# A nanobody against a Pseudomonas acyl carrier protein

The starting design was a 115-residue nanobody modelled on an acyl carrier protein from an unclassified Pseudomonas.

Target: MADIRDIVVKAIVDAAVPNAGSLRDDVSLTDQGVDSLGVFTVVMNIQDACEIEIPDGDLDRLKTINDFVEYLTGRLA

Starting nanobody: QVQLQESGGGLVQPGGSLRLSCAASGSSISGRLLGWYRQPPGKQREWVATILGESIIDYADSVKGRFAISRDNAKNTVYLQMNDLKPEDTAVYYCNAKRRSVVSWGQGTQVTVSS

Modelled complex:
């Protein structure tokens, strides 16, 4: 079973966002320079990899890598 | 698929305000990356603003502090509030909605900023 953090990091790397390899897990993606297109691409990559849909209400709470990992842990349990 | 229709364009004096609406039908805007673009006379279409969810928002540098994008999922509508309008804001304004590889565009609404 794949590590959920690895899924999130791969989604970020595949999105070609600025500084993808050096993003901090506890700082919001937007505070680290990821724009809305970048976040959208990360979300799409995660949805494809996990075969899930993430509703708008949930998206507004997902700001950091840690947030995504926790959320996906709950969704994929 | 989602179908988009812009409205709210018109003629306005410099310094004025307009609010553009982009009404969606056929499908929900929820879960889509929503954007506003504009095509100035004789130029290529350029990005203005995007919104994902309700709070993940970006603007082109030329409109920051003057324009505000928002969405109302219950009304299936995207908005662009344009304040302190300048002649260089003159363009046809388009909204779009993106989900996965599918992008839907509206027909555009003309905004003219002139004395």
């Amino acid at each position: 079973m794949a590590d959920i953090r690895d899924i999130v990091v791969k989604a970020i790397v595949d999105a070609a966002v600025p500084n993808a390899g050096s993003l901090r897990d506890d700082v919001s993606l937007t505070d680290q320079g990821v724009d809305s297109l970048g976040v959208f691409t990360v979300v799409m990559n995660i949805q494809d990899a996990c075969e899930i849909e993430i509703p708008d209400g949930d998206l507004d709470r997902l700001k950091t890598i840690n947030d995504f990992v926790e959320y996906l842990t709950g969704r994929l349990a | 698929q989602v179908q988009l229709q812009e409205s709210g364009g018109g003629l306005v004096q410099p310094g004025g305000s307009l609010r553009l609406s982009c009404a969606a039908s056929g499908s929900s805007i929820s879960g889509r990356l929503l954007g506003w673009y504009r095509q100035p006379p004789g130029k290529q279409r350029e990005w203005v603003a995007t919104i994902l969810g309700e709070s993940i928002i970006d603007y082109a540098d030329s409109v920051k502090g003057r324009f505000a994008i928002s969405r109302d999922n219950a009304k299936n509508t995207v908005y662009l509030q344009m304040n302190d309008l300048k002649p260089e804001d003159t363009a046809v304004y388009y909204c779009n909605a993106k989900r996965r590889s599918v992008v839907s565009w509206g027909q555009g609404t003309q905004v003219t900023v002139s004395s």

All structures and outcomes here were computed, with each verdict resting on a predicted interface and none on an experiment. Numbering runs sequentially along each chain, without an antibody scheme.

The nanobody's Leu33, Leu52, Ile56 and Lys98 lay against a largely hydrophobic, helical patch formed by target Ser36, Leu37, Val39, Phe40 and Leu59. Around it, nanobody Ser30, Gly31, Arg71 and Asn73 engaged target Asp56, while Glu54 and Ser55 met target Asp60. Nanobody Thr50 and Asp58 hydrogen-bonded to target Ser36, and CDR3's Arg99 and Arg100 formed salt bridges with target Glu53.

Every replacement below was in the nanobody, and each variant was compared with the working design, the best so far.

## Gly31→Ala/Ser55→Met

This pair left predicted affinity essentially unchanged and was not kept. In CDR1, Ala31 preserved the backbone hydrogen bond to target Asp56. In CDR2, Met55 traded serine's hydrogen bonds to target Asp60 for packing against it.

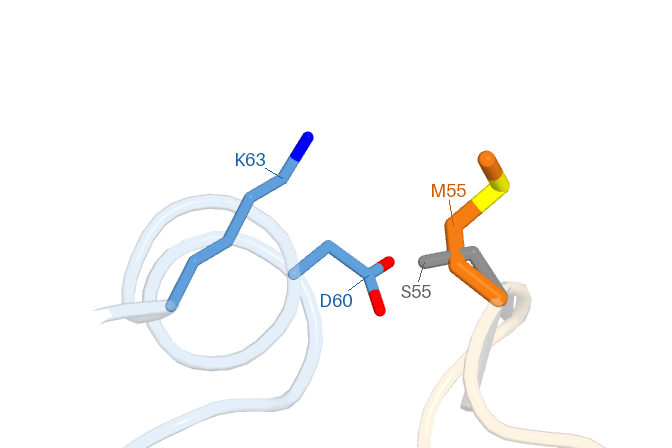
Ser55→Met near target Asp60 and Lys63, with the old side chain gray, the new one orange and target residues blue. Each close-up shows one of several predicted models, with close polar atoms joined by dashes; the text goes by what most predictions agree on, which may be fewer bonds.

## Ser55→Gly

Glycine brought a predicted loss, and no reliable pose emerged. Serine's hydrogen bonds to target Asp60 had been dispensable in the methionine variant, so added loop flexibility may have been the problem.

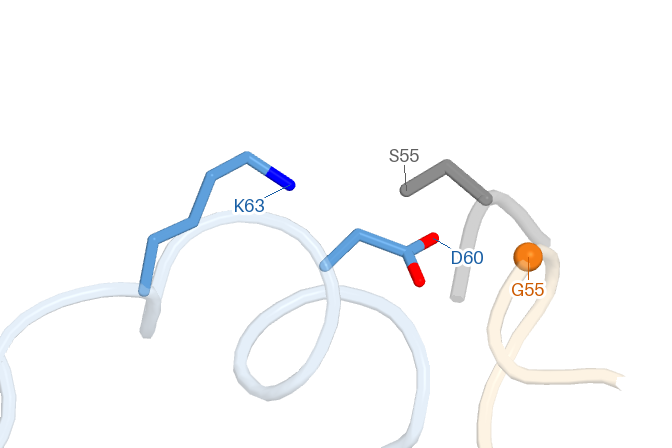
Ser55→Gly beside target Asp60 and Lys63.

## Glu54→His

This CDR2 variant came out behind in the prediction and could not be placed with confidence. Glutamate had made a backbone hydrogen bond to target Asp60 despite their like charges. Removing that repulsion was apparently not enough.

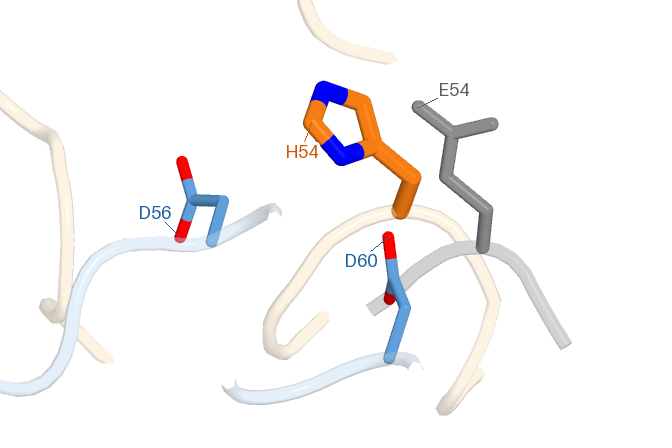
Glu54→His with target Asp56 and Asp60.

## Leu33→Ile

Predicted affinity was lower with isoleucine, and the pose became uncertain. CDR1's Leu33 had rested on target Leu37 and Phe40, where a side chain branching nearer the backbone may fit less well.

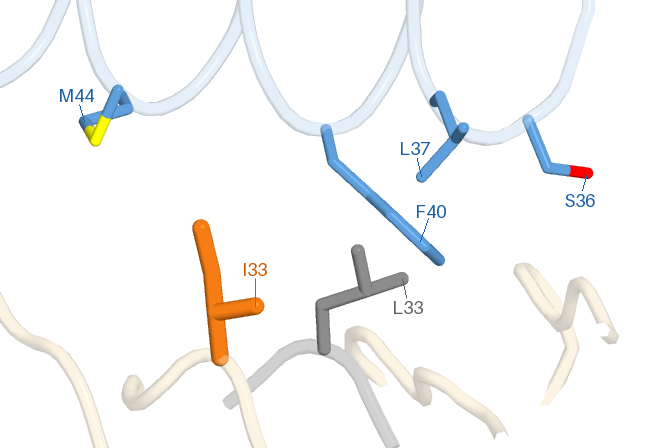
Leu33→Ile near target Leu37 and Phe40.

## Ser30→Glu/Leu52→Phe

Together these gave a large predicted gain and became the working design. Phe52 kept leucine's contacts with target Val39, Phe40 and Leu59 and also reached Val43, plausibly filling the hydrophobic patch better. Glu30, replacing a serine hydrogen-bonded to target Asp56, packed against that residue and bonded to its backbone despite their like charges. The two contributions could not be separated.

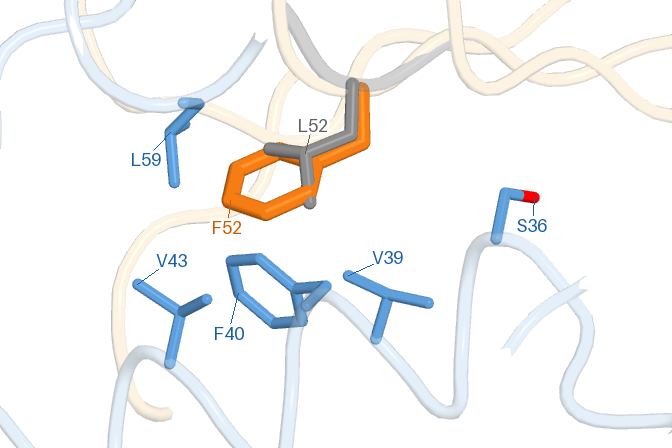
Leu52→Phe among target Val39, Phe40, Val43 and Leu59.

## Glu54→Ser/Ile56→Phe/Arg100→Thr

The combination was computed to be favorable and was carried forward. Ser54 hydrogen-bonded to target Asp60 without glutamate's repulsion. Phe56 extended isoleucine's packing on target Ser36 and Val39 to Thr30 and Leu59. Thr100 made no lasting contact, giving up arginine's salt bridges to target Asp48 and Glu53, which were thus expendable in this combination.

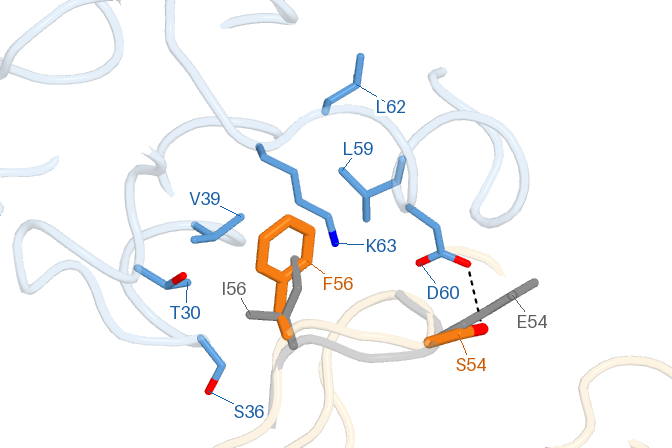
Ile56→Phe/Glu54→Ser with target Thr30, Ser36, Val39, Leu59 and Asp60.

## Leu33→Val/Ser54→Asn/Lys98→Leu

These replacements came out behind in the prediction. Val33 still touched target Leu37 and Phe40, Leu98 took over lysine's packing on Phe40, and Asn54 added to serine's contacts with target Asp60. The contacts did not explain the loss.

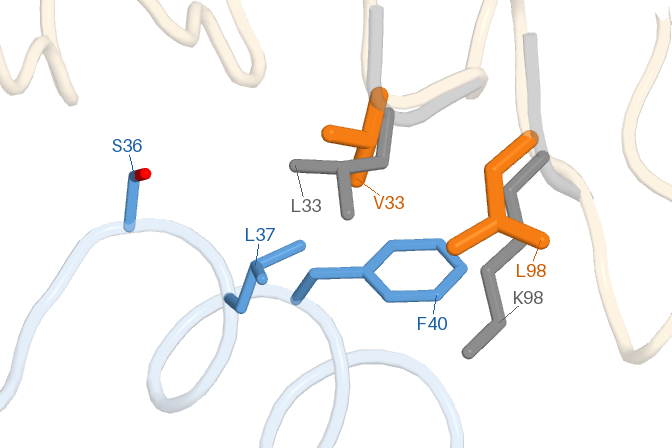
Leu33→Val/Lys98→Leu near target Leu37 and Phe40.

## Gly53→Gln/Ser54→Pro/Asp58→Phe

A large predicted loss followed, with no dependable pose. Gly53 had only grazed target Asp56 and Leu59, while Ser54 and Asp58 had hydrogen-bonded to target Asp60 and Ser36, respectively. Crowding, a constrained CDR2 backbone or the loss of polar side chains could each have contributed.

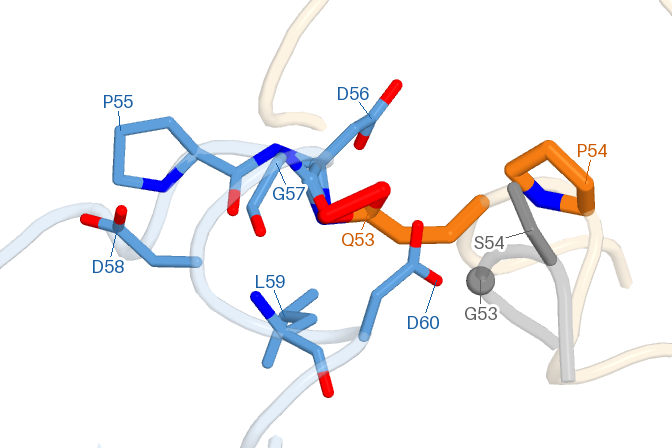
Gly53→Gln/Ser54→Pro beside target Asp56, Leu59 and Asp60.

## Glu30→Ser/Phe56→Ile

Restoring these starting residues was computed to be strongly unfavorable. Ser30 hydrogen-bonded to target Asp56 but lacked glutamate's packing, and Ile56 no longer reached target Thr30 or Leu59. The smaller contact surface was a likely cause, although nanobody Thr50 regained its hydrogen bond to target Ser36.

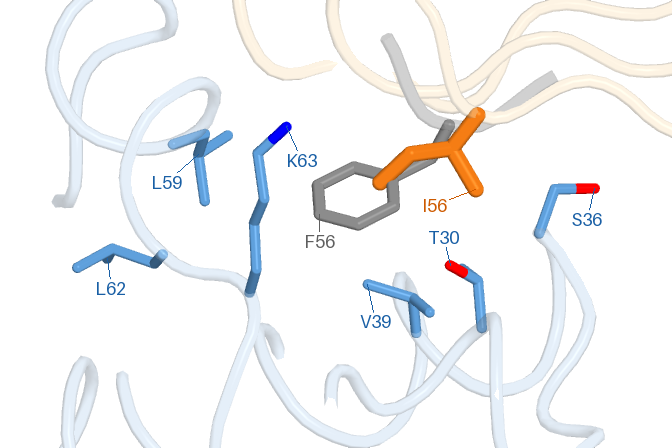
Phe56→Ile with target Thr30, Ser36, Val39 and Leu59.

## Glu30→Ser/Phe52→Leu

Predicted affinity was much lower with this reversion. Leu52 fell short of target Val43, and Ser30 again gave up packing on target Asp56. Because both reversions included Ser30, neither isolated the value of a phenylalanine.

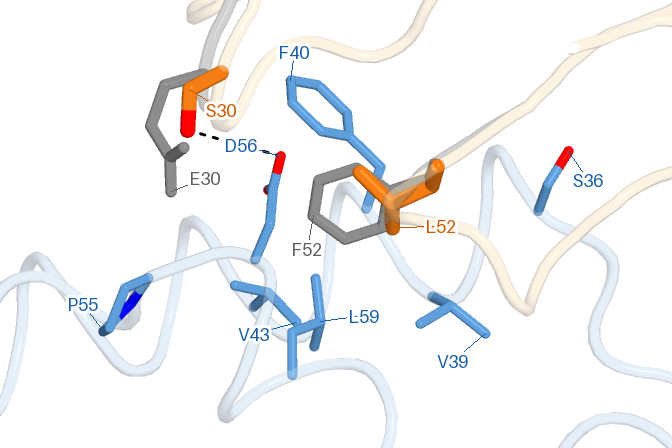
Phe52→Leu/Glu30→Ser with target Val39, Phe40, Val43, Asp56 and Leu59.

## Ser54→Tyr

Tyrosine came out ahead in the prediction and joined the working design. It gave up serine's hydrogen bond to target Asp60 and packed on target Asp56 instead. Its broad face probably offered more than that bond had. Histidine had fared poorly here in the starting design, so the benefit may depend on the particular ring or its neighbors.

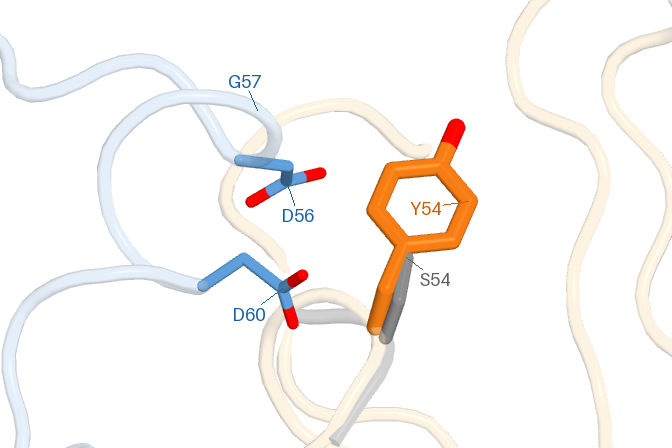
Ser54→Tyr near target Asp56, Gly57 and Asp60.

## Phe52→Met/Ser55→Val/Phe56→Val

The result was a predicted loss. Met52 retained all of phenylalanine's partners and added target Ser36, but Val56 lost target Leu59. Val55 merely packed on target Asp60, where serine had been hydrogen-bonding to Asp60 and Lys63. The deficit could not be assigned to one replacement.

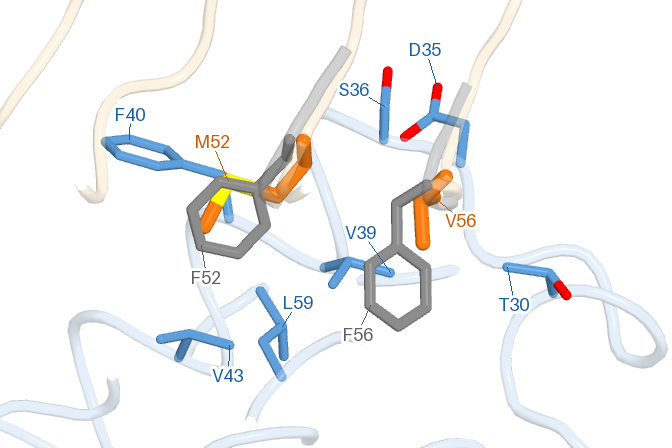
Phe52→Met/Phe56→Val against target Ser36, Val39, Phe40, Val43 and Leu59.

## Asp58→Thr

Threonine at this CDR2 position was computed to be unfavorable. Like aspartate, it packed on target Asp35 and hydrogen-bonded to the side chain and backbone of Ser36. These matching contacts left the difference unexplained.

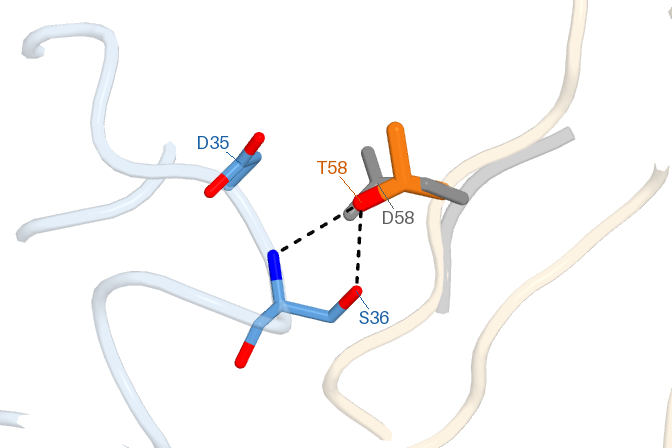
Asp58→Thr beside target Asp35 and Ser36.

## Phe52→Leu/Phe56→Lys

This variant fell far behind in the prediction, and its pose shifted. Leu52 lost target Val39, while Lys56 abandoned phenylalanine's packing for a hydrogen bond to the backbone of target Leu62. Nanobody Ser55 and Asp58 also lost their bonds to target Lys63 and the Ser36 backbone, respectively. A charged side chain probably suited the hydrophobic patch poorly, though Leu52 may have shared the blame.

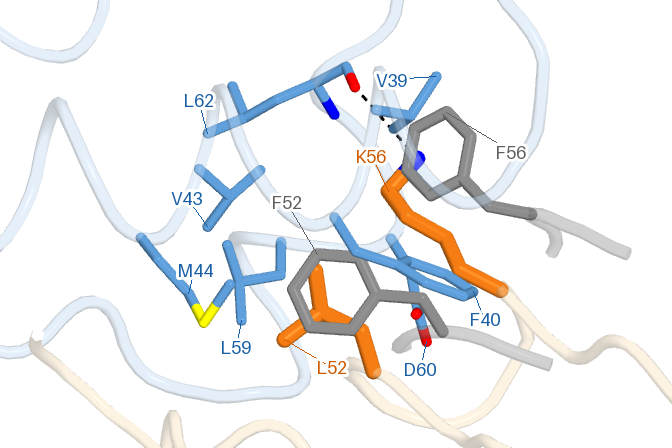
Phe52→Leu/Phe56→Lys with target Val39, Phe40, Val43, Leu59 and Leu62.

## Leu33→Tyr/Phe52→Trp/Ile57→Leu

Predicted affinity dropped sharply, and no convincing pose remained. Leu33 and Phe52 had both lain against target Phe40, so enlarging both may have overcrowded that spot. Ile57 had only brushed target Ser36.

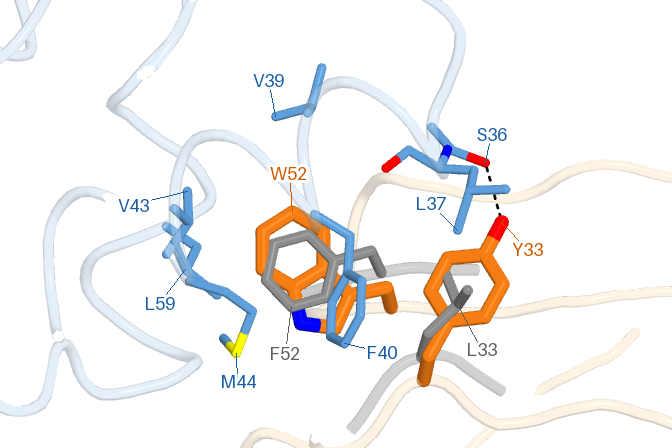
Leu33→Tyr/Phe52→Trp around target Leu37, Val39, Phe40 and Val43.

## Phe52→Tyr/Gly53→Tyr/Ser55→Thr

These CDR2 replacements were computed to be very unfavorable, leaving the placement unresolved. Tyr52 would bring a hydroxyl into phenylalanine's nonpolar site, and Tyr53 would add bulk near target Asp56 and Leu59. Thr55 may also have disturbed serine's bonds to target Asp60 and Lys63.

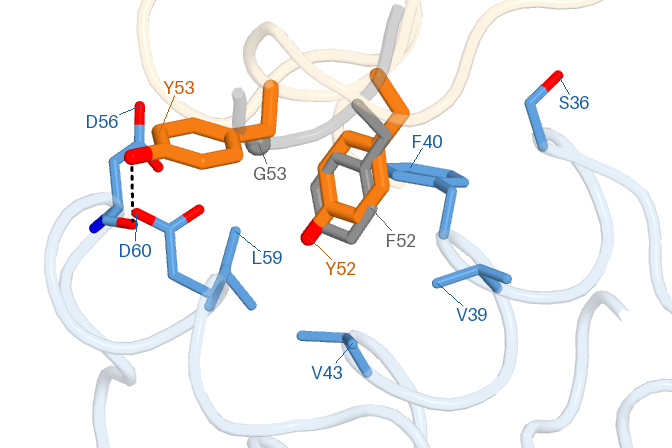
Phe52→Tyr/Gly53→Tyr near target Phe40, Val43, Asp56 and Leu59.

## Phe52→Ala/Tyr54→Asp

The pair produced a large predicted loss and no trustworthy pose. Alanine removed the ring that had covered target Val39, Phe40, Val43 and Leu59. Aspartate replaced tyrosine's packing on target Asp56 with a probably repulsive charge.

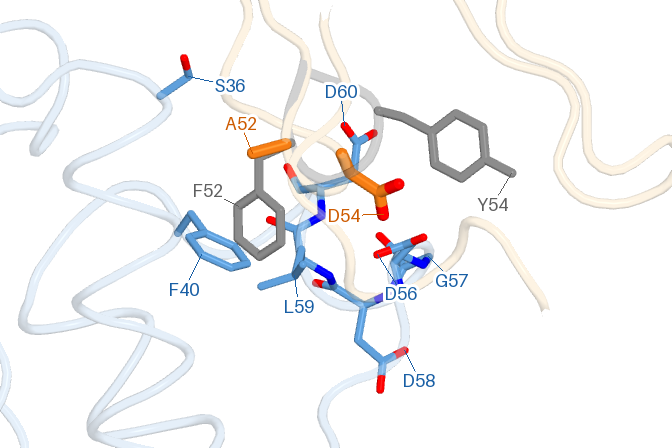
Phe52→Ala/Tyr54→Asp, laid onto the working design's pose, with target Phe40, Asp56, Leu59 and Asp60.

## The final design

The best design overall was the Ser54→Tyr variant, which differed from the start by Ser30→Glu/Leu52→Phe/Glu54→Tyr/Ile56→Phe/Arg100→Thr. Its predicted affinity was far higher than the starting design's, and its interface was modelled with confidence.

Final nanobody: QVQLQESGGGLVQPGGSLRLSCAASGSSIEGRLLGWYRQPPGKQREWVATIFGYSFIDYADSVKGRFAISRDNAKNTVYLQMNDLKPEDTAVYYCNAKRTSVVSWGQGTQVTVSS

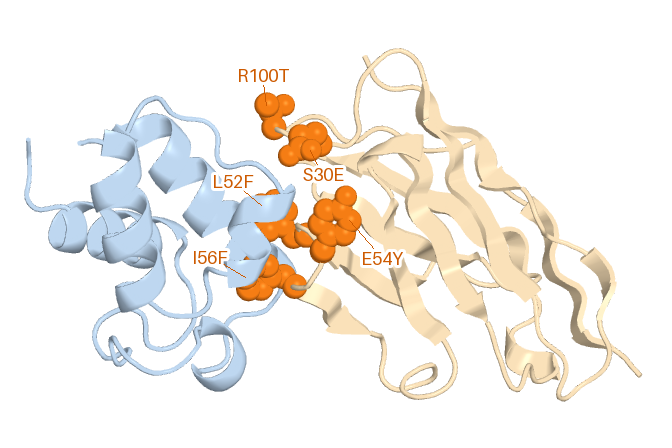
The whole final complex, with the target pale blue, the nanobody pale orange and side chains that differ from the start as orange spheres.

## What this target wants from a binder

The predictions favor phenylalanines at nanobody positions 52 and 56, together covering target Thr30, Ser36, Val39, Phe40, Val43 and Leu59, although neither was tested alone. Leu33 and Lys98 completed the packing on target Phe40.

At the acidic rim, they favor Tyr54 and, with less certainty, Glu30 against target Asp56, supported by nanobody Gly31, Arg71 and Asn73. The remaining anchors were polar: Ser55 to target Asp60 and Lys63, Asp58 to target Ser36, and Arg99 to target Glu53.

Replacements to avoid, each computed to be unfavorable alone, are Leu33→Ile, Glu54→His, Ser55→Gly and Asp58→Thr. Results from combinations also argue against shrinking or enlarging Phe52, putting a smaller or charged residue at 56, adding bulk at Gly53, or placing proline or aspartate at 54.